Biochemist: Which surface does the binder cover on our target, a TonB C-terminal domain-containing protein from Flavobacterium?

Structural biologist: A patch of strands with neighboring helices and loops, mixing hydrophobic and charged side chains. Every structure here is modeled, and every verdict on binding is a prediction drawn from the modeled interface.

Biochemist: The target sequence is: MKIIYTVLFCCVTLFVKAQETNQPTEIIESTYSLASLEEKPEFPGGISEFYKYIGQNFKAPKDKKFPGGRVIVSFVIEKDGSVTEVKILKDCGFGTAEEAKRVLLNCPKWKPATQKNVPVRCQFGLPIALAAN

The starting antibody Fv, numbered sequentially along each chain, is: VH: QVQLVESGGGLVQPGRSLRLSCAASGFKLSITAMHWVRQVPGKGLEWVSGILQIRNRKVYADFVKGRFTIARDNAKNSLFLQMNSLRAEDTALYYCAKEPDFGYNFHYGMDVWGQGTTVTVSS VL: AIQMTQSPSSLSASVGDRVTITCRTSQTIKDDLNWYQQKPGKAPKLLIYDSKNLQSGVPSRFSGSGYGTDFTLTISSLQPEDFATYFCQQEKDIPLAFGQGTKVEIK

Here is the predicted structure of the unmutated complex.
């Protein structure tokens, strides 16, 4: 009788854990827009250093036919300051979308945004204008 | 609010030089793509030059390459256009314009313009 | 560089008229086309970005459409404040380029 209750309790806990894994609570946290935040996220040394990081690490296309253009990216700054969820909203071809994604996913950790002194996820957007070759 | 104010226009002789300034307020010019656009009275708009966010890449229309230089002074939050070897065809109203800032605005277009400064090149 | 051609160069219209302006490009720019309004003595004002999106504060009587090489700006019911010159502008490639403009005049 004790063994049957222990096995049944383990089956219930496994089912509840599996159901909780399928519940969106842990994987769907609020993502704040920059405009709604009390304390905005900050790149180490400020936003000028972020653009410097991009410029130093972004490998421009070498193809002489590259006409220039704009890549527009969206990403999330996580509660720990890491950059995730990089999405390309506008692409100008020649591998620039993939390069933008690579550079952003490898950037140094940000100081995360806070709301009422609690770290929160923040959505960010970035237009990257590239010159023709 | 966000504002752009051009200055430095005037009357100059052909072959001479002039430097236009654009003072920005309400946003950080150093991280914003900026442009110069000119207009001959009664005619269309012509893109002249731009300075991009990444590495301060400077781009020019073909008709001004080698004569004009775009620059910015981040300490003064100002954009400049150095115009050398001026020609009568450079006579126009010169506008300073900005693209949307990062972080909030994910769209194209020049969303804020100054009122322009007039350059007249004549003997 | 991408060539931009607007049609018509000018038009006369009355208050309440439906106005259609077209912009054609020499090569595909996908949806990377903006529309500007300019009134006499004033700087251009952004109306439409990315072919069809209204800039904040622009009246809903303005609409844009198109993809590729052919684009349209429509004013569904012309108002007195809409008499102006309208410019298309491509933002696909650098150097940037404007159309030659369309002047909308009172009839």
């Amino acid at each position: 009788m004790k063994i049957i209750y222990t096995v049944l309790f383990c089956c219930v806990t496994l089912f509840v854990k599996a159901q909780e894994t399928n519940q969106p609570t842990e994987i769907i946290e609020s993502t704040y827009s920059l405009a709604s935040l009390e304390e905005k996220p900050e790149f180490p040394g400020g936003i000028s250093e972020f653009y410097k990081y991009i410029g130093q690490n972004f490998k421009a296309p070498k193809d002489k036919k590259f006409p220039g253009g704009r890549v527009i990216v969206s990403f999330v700054i996580e509660k720990d300051g890491s950059v995730t969820e990089v999405k390309i909203l506008k692409d100008c071809g020649f591998g620039t979308a993939e390069e933008a994604k690579r550079v952003l996913l490898n950037c140094p950790k940000w100081k995360p945004a806070t709301q009422k002194n609690v770290p929160v996820r923040c959505q960010f957007g970035l237009p990257i204008a590239l010159a023709a070759n | 609010q966000v504002q752009l104010v051009e200055s430095g226009g005037g009357l100059v002789q052909p072959g001479r030089s002039l430097r236009l300034s654009c003072a920005a307020s309400g946003f950080k010019l150093s991280i914003t793509a900026m442009h110069w656009v000119r207009q001959v009275p009664g005619k269309g708009l012509e893109w002249v030059s731009g300075i991009l966010q990444i590495r301060n890449r400077k781009v020019y229309a073909d008709f001004v390459k080698g004569r004009f230089t775009i620059a910015r002074d981040n300490a003064k939050n100002s954009l400049f256009l150095q115009m050398n070897s001026l020609r009568a065809e450079d006579t126009a109203l010169y506008y300073c314009a900005k693209e949307p800032d990062f972080g909030y605005n994910f769209h194209y277009g020049m969303d804020v313009w100054g009122q322009g400064t007039t350059v007249t090149v004549s003997s | 560089a991408i060539q931009m051609t607007q049609s018509p160069s000018s038009l006369s219209a009355s208050v309440g008229d439906r106005v259609t302006i077209t912009c054609r490009t020499s090569q595909t720019i996908k949806d990377d086309l903006n529309w500007y309004q300019q009134k006499p003595g004033k700087a251009p004002k952004l109306l439409i970005y990315d072919s069809k999106n209204l800039q904040s504060g622009v009246p809903s009587r303005f609409s844009g459409s198109g993809y590729g090489t052919d684009f349209t700006l429509t004013i569904s019911s012309l108002q007195p404040e809409d008499f102006a010159t309208y410019f298309c502008q491509q933002e696909k490639d650098i150097p940037l380029a404007f159309g030659q403009g369309t002047k909308v005049e009172i009839k």

Round 1 combines heavy S30F, I54L and F102H, one in each heavy CDR. Is predicted binding gained or reduced?

Structural biologist: Reduced. Neither version has a reliable pose, so there are no contacts to explain why.

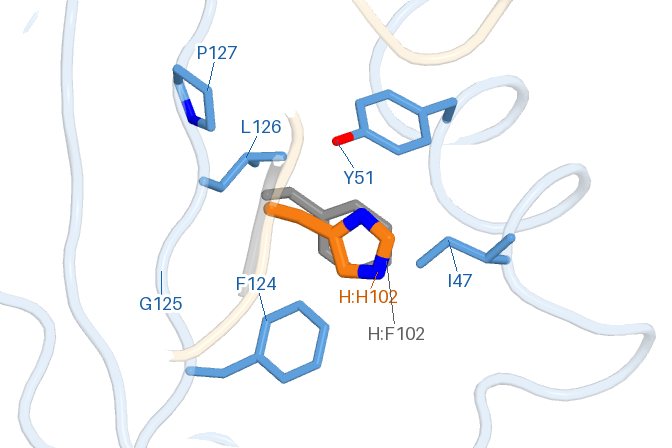
Heavy F102H near target Y51, F124 and L126, with the old side chain gray, the new one orange and target residues blue. These views use one predicted model apiece and draw its polar contacts as dashes; some don't hold up in repeat predictions, and the text doesn't count them.

Biochemist: Round 2 is heavy I31T in CDR-H1, where the isoleucine has no established partner. How should it rank against the parent sequence?

Structural biologist: Below it, by prediction. Threonine is smaller and more polar, but the binder's placement is too uncertain to blame either property.

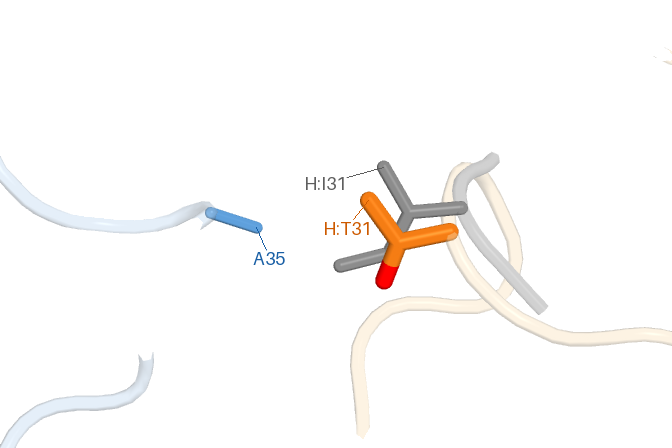
Heavy I31T near target A35, with the old binder laid onto the new pose.

Biochemist: Round 3 is heavy F106W in CDR-H3, also without known contacts. Which way does affinity shift?

Structural biologist: Downward, the prediction says. The larger ring brings no trustworthy pose, and the cause stays open.

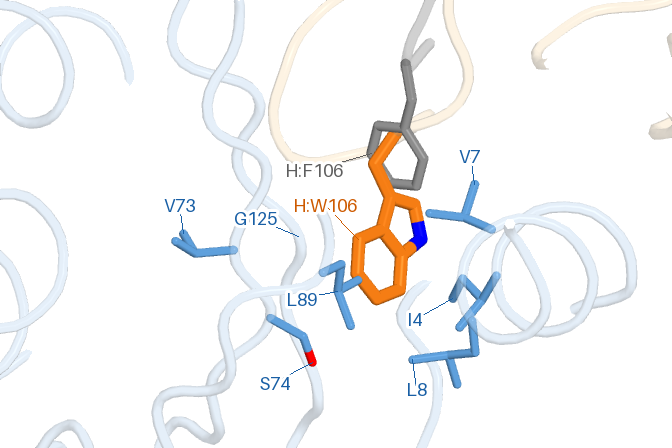
Heavy F106W near target V73, L89 and G125.

Biochemist: Round 4 joins heavy Q53M and F106W with light D31F and E91S, all at sites with undefined contacts. Does that weaken or strengthen the grip?

Structural biologist: It is predicted to weaken it. The complex remains unsettled, and no single mutation can be held responsible.

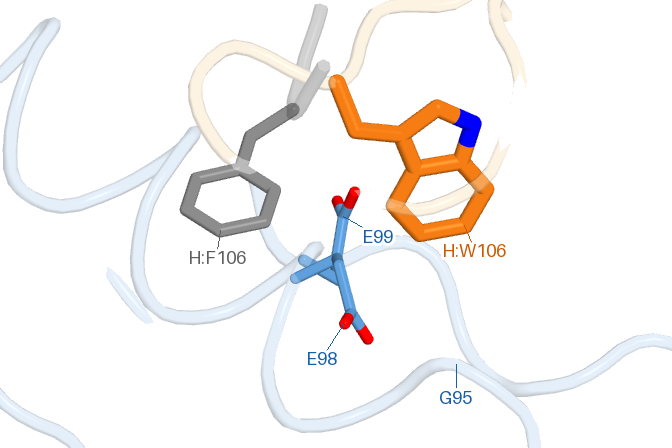
Heavy F106W near target G95, E98 and E99, with the old binder laid onto the new pose.

Biochemist: Round 5 is light D50R, reversing a CDR-L2 charge whose surroundings are uncertain. Is binding gained or reduced?

Structural biologist: Reduced, in the model, with no dependable contacts to interpret. The starting design is still the parent sequence.

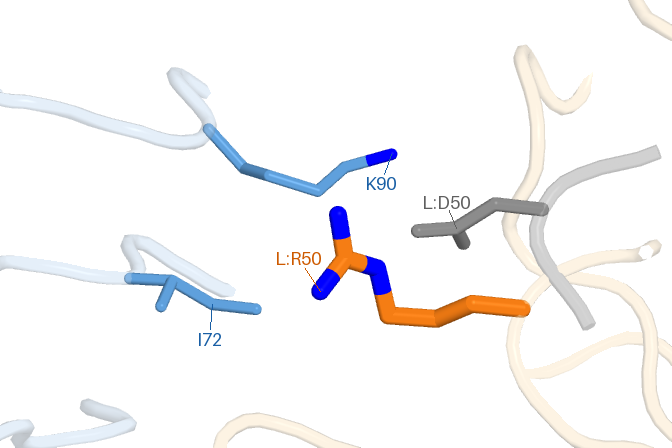
Light D50R near target I72 and K90.

Biochemist: Round 6 is light D93T in CDR-L3, where the aspartate has no assigned contact. Where does it rank?

Structural biologist: Above the parent sequence in predicted binding, so it is kept. A credible pose appears, with light T93 against target P67. Threonine's methyl group plausibly suits that proline ring better than a carboxylate, which is costly to strip of water.

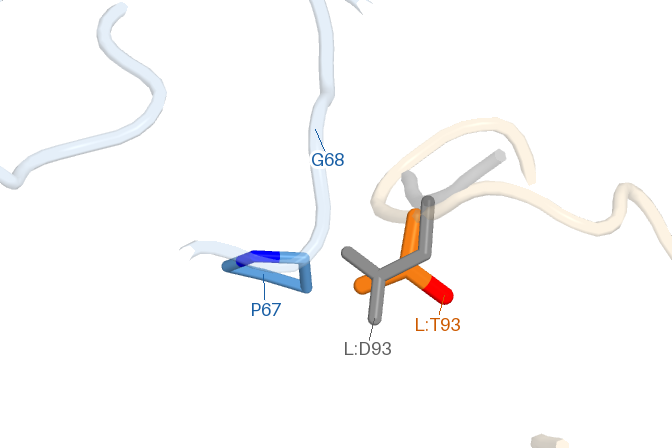
Light D93T near target P67 and G68.

Biochemist: Round 7 is light D50S. The aspartate now forms salt bridges with target K2 and K90. Which way does affinity move?

Structural biologist: It is expected to drop, and the pose becomes unreliable again. Serine cannot balance a lysine's charge. Since arginine also fared worse here, I infer that this position favors an acid.

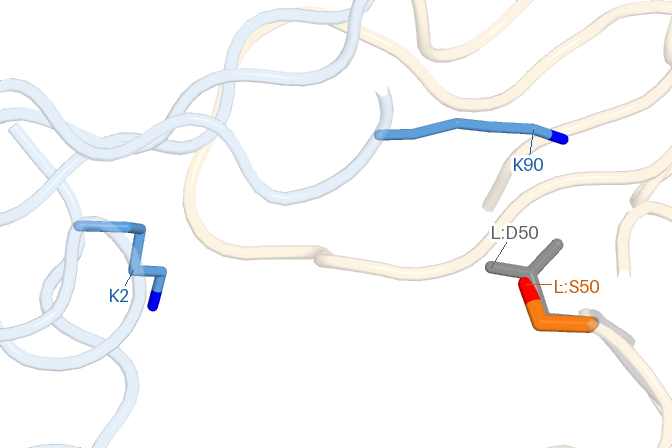
Light D50S near target K2 and K90.

Biochemist: Round 8 is heavy Y108F. This CDR-H3 tyrosine rests against target I72 and K90. What happens to the grip?

Structural biologist: The computed grip is essentially unchanged, so the parent sequence stays. Phenylalanine touches target R70, I72 and P127, while heavy I54 trades target Y51 for I128. The hydroxyl appears dispensable.

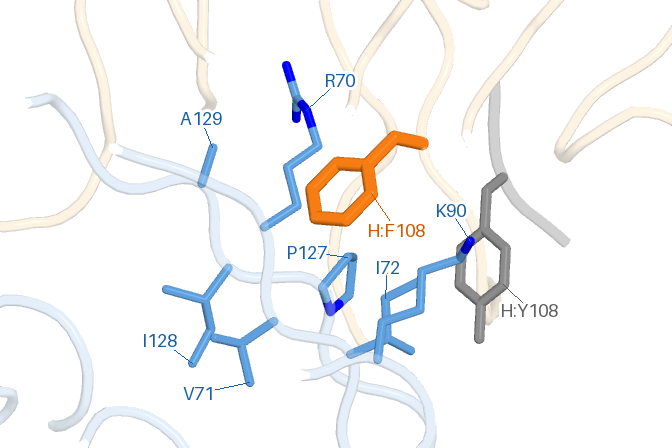
Heavy Y108F near target R70, I72, K90 and P127.

Biochemist: Round 9 combines heavy G103L and N105W in CDR-H3 with light Y49E in the framework. The glycine makes a backbone-to-backbone hydrogen bond with target G125, and the other two have no consistent contact. Gained or reduced?

Structural biologist: Predicted binding is reduced, and the pose is no longer dependable. Leucine may hinder the close backbone approach that glycine allows, though either companion mutation could be responsible.

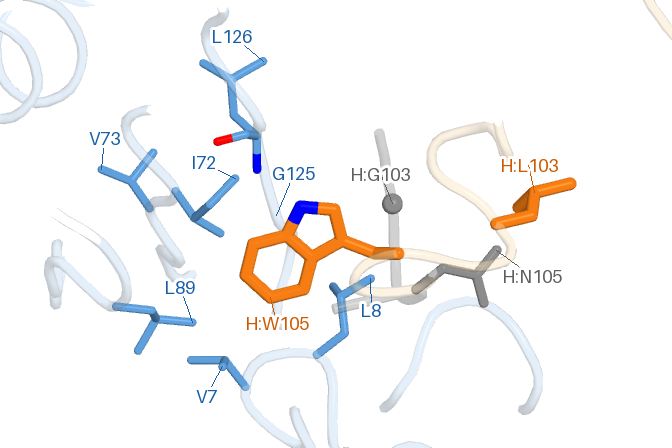
Heavy N105W and G103L near target I72, L89, G125 and L126.

Biochemist: Round 10 is light L96V in CDR-L3. The leucine makes no lasting contact with the target. How does the variant rank?

Structural biologist: Far above the parent sequence, by prediction, and it is carried forward. Valine only grazes target R70, but its neighbors engage. Light E91 gains a backbone hydrogen bond to R70, and light I94 bonds backbone to backbone with target P67 and rests on G69. The shorter side chain probably lets the loop settle closer.

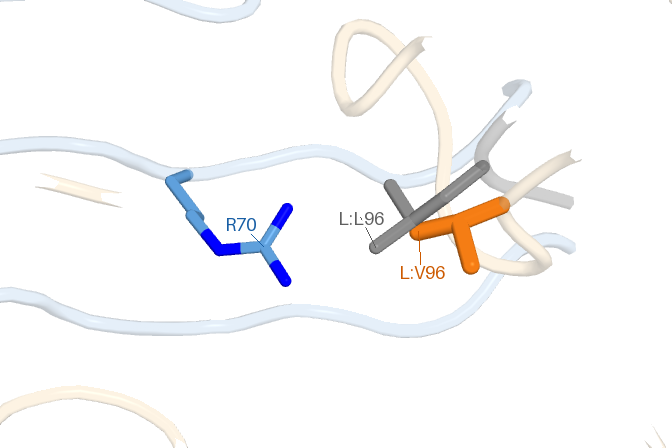
Light L96V near target R70.

Biochemist: Round 11 is light D32N in CDR-L1. The aspartate lies against target K90 and forms a salt bridge with it. Which way does affinity go?

Structural biologist: Neither way; it is likely unchanged, and we keep the parent sequence. Asparagine still lies against K90 and hydrogen-bonds to it. A neutral partner may suffice because other light-chain acids are nearby.

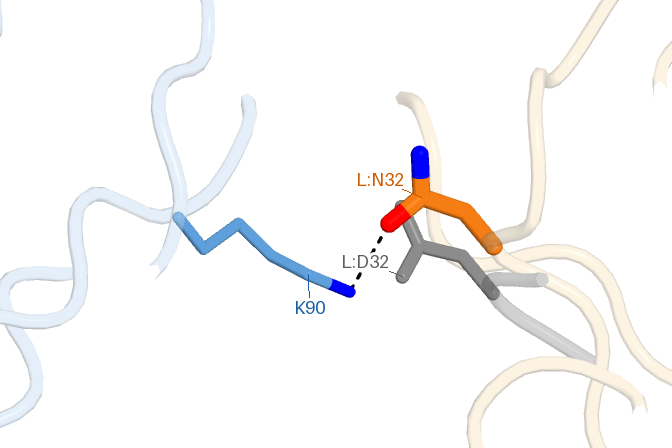
Light D32N near target K90.

Biochemist: Round 12 brings heavy F106V and Y108A with light D32E. Heavy F106 contacts target I72, L89 and G125, heavy Y108 contacts I72 and K90, and light D32 pairs with K90. Weaker or stronger?

Structural biologist: Stronger in the model, so all three are adopted. Valine sits on target I72, G125 and P127, alanine just brushes K90, and glutamate preserves the packing and salt bridge at K90. Heavy Y104 loses target L34, and light D31 loses its bridge to K90. Less bulk may help CDR-H3 fit against the strands, but the credit cannot be divided.

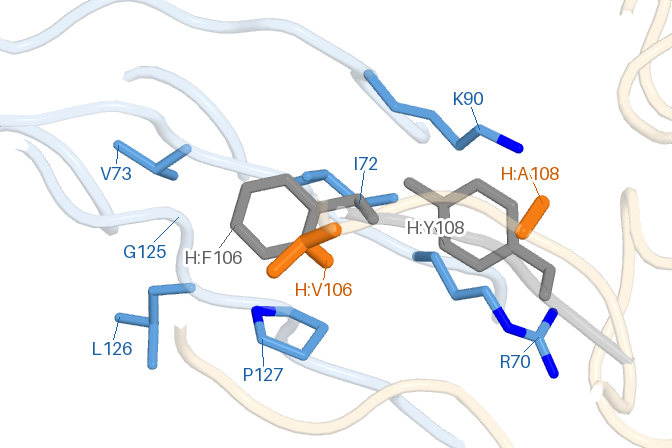
Heavy F106V and Y108A near target I72, K90, G125 and P127.

Biochemist: Round 13 combines heavy I31T, Q53P and F102A with light E91S. Heavy I31 touches target I47 and Y51. Heavy Q53 touches Y51 and hydrogen-bonds to the backbone of P127 and A129. Heavy F102 meets I47, F124 and L126. Light E91 holds target R70 through packing, a salt bridge and a backbone hydrogen bond. Is binding gained or reduced?

Structural biologist: Gained, by prediction, and this becomes the parent sequence. Threonine adds target S48, proline retains only Y51, and alanine meets Y51, F124 and L126. Serine keeps just the backbone bond to R70. Heavy I54, Y104 and A108 pick up target Y51, A35 and R70 respectively, while light E32 loses its salt bridge.

Smaller side chains may let the heavy loops nestle around target Y51, though no mutation is isolated. Heavy I31T fared worse alone in round 2, so its effect may depend on the surrounding sequence.

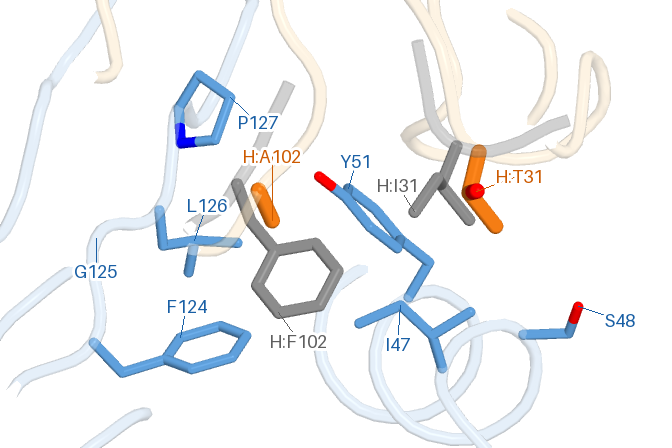
Heavy F102A and I31T near target I47, S48, Y51, F124 and L126.

Biochemist: Round 14 is heavy R55L, G103L and A108D. The CDR-H2 arginine touches target G55 and hydrogen-bonds to the backbone of G55 and F58. The glycine bonds to target G125, and the alanine touches R70. How does it rank?

Structural biologist: Far below the parent sequence in predicted binding. Heavy L55 touches target F58 and L130, and heavy L103 touches F124, but those hydrogen bonds are gone. Heavy D108 gains a salt bridge to target R70, and heavy A102 reaches P127. Heavy T31 loses target I47 and S48, and heavy P53 loses Y51. The new contacts seem not to repay the lost backbone bonds and helix packing. Both variants carrying G103L do worse, which makes it suspect without isolating it.

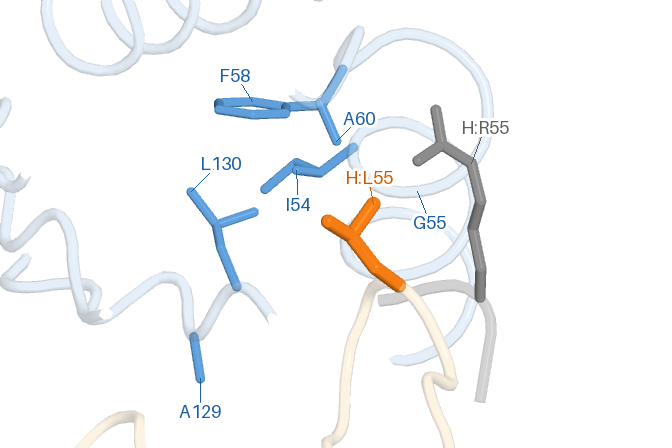
Heavy R55L near target G55, F58 and L130.

Biochemist: Round 15 is heavy Y104R in CDR-H3, where the tyrosine leans on target L34 and A35. Which way does affinity shift?

Structural biologist: Neither way appreciably, in the model, so tyrosine stays. Arginine retains only A35, suggesting that the L34 contact contributes little.

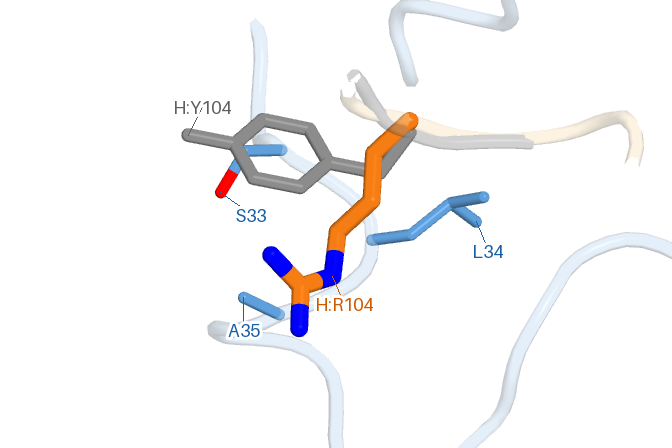
Heavy Y104R near target L34 and A35.

Biochemist: Round 16 is light D31T in CDR-L1. In the current parent sequence, the aspartate again bridges to target K90. Does the grip weaken or strengthen?

Structural biologist: Neither, by prediction, and the mutation is not kept. Threonine hydrogen-bonds to K90, while light K92 loses its bond to the backbone of target D91. As at light 32, a neutral polar partner seems adequate.

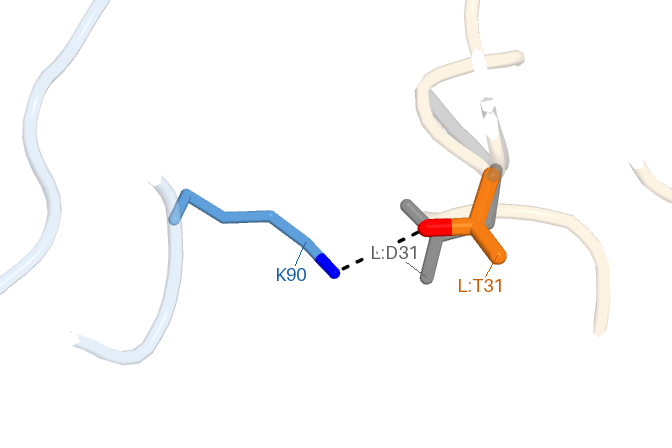
Light D31T near target K90.

Biochemist: Which design comes out best overall?

Structural biologist: The round 13 design, with a confident modeled interface and predicted binding far better than the start. It carries heavy I31T, Q53P, F102A, F106V and Y108A, plus light D32E, E91S, D93T and L96V.

Its sequence is: VH: QVQLVESGGGLVQPGRSLRLSCAASGFKLSTTAMHWVRQVPGKGLEWVSGILPIRNRKVYADFVKGRFTIARDNAKNSLFLQMNSLRAEDTALYYCAKEPDAGYNVHAGMDVWGQGTTVTVSS VL: AIQMTQSPSSLSASVGDRVTITCRTSQTIKDELNWYQQKPGKAPKLLIYDSKNLQSGVPSRFSGSGYGTDFTLTISSLQPEDFATYFCQQSKTIPVAFGQGTKVEIK

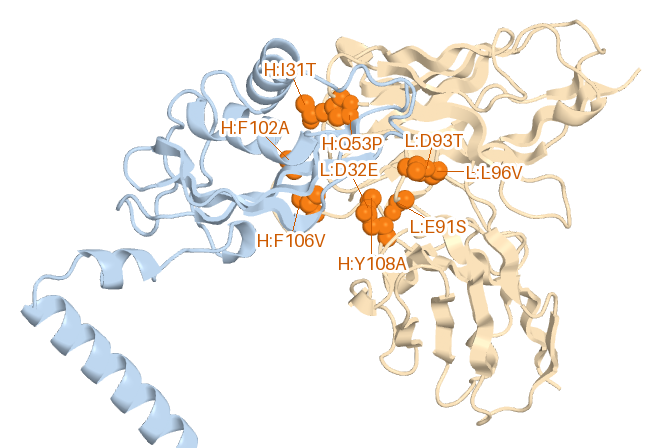
The whole final complex, with the target pale blue, the binder pale orange and side chains that differ from the start as orange spheres.

Biochemist: So what does this target want from a binder?

Structural biologist: The predictions favor compact side chains and close backbone contact. In CDR-L3, that means threonine at light 93 against target P67 and valine at light 96, with light I94 bonding to the backbone of P67 and A132. On the heavy chain, T31, P53, A102, V106 and A108 cover target Y51 and the strand surface, though their support comes only as groups.

Among the charges, the predictions favor an acid at light 50 facing target K90, while light 31 and 32 each tolerate a neutral hydrogen-bonding residue. Heavy E99 pairs with target R70 in the model but is untested.

They also favor keeping heavy G103 and R55 for their bonds to the target backbone. The things to avoid are removing the light 50 acid and trading those backbone bonds for hydrophobic bulk, even when a new salt bridge comes with the trade.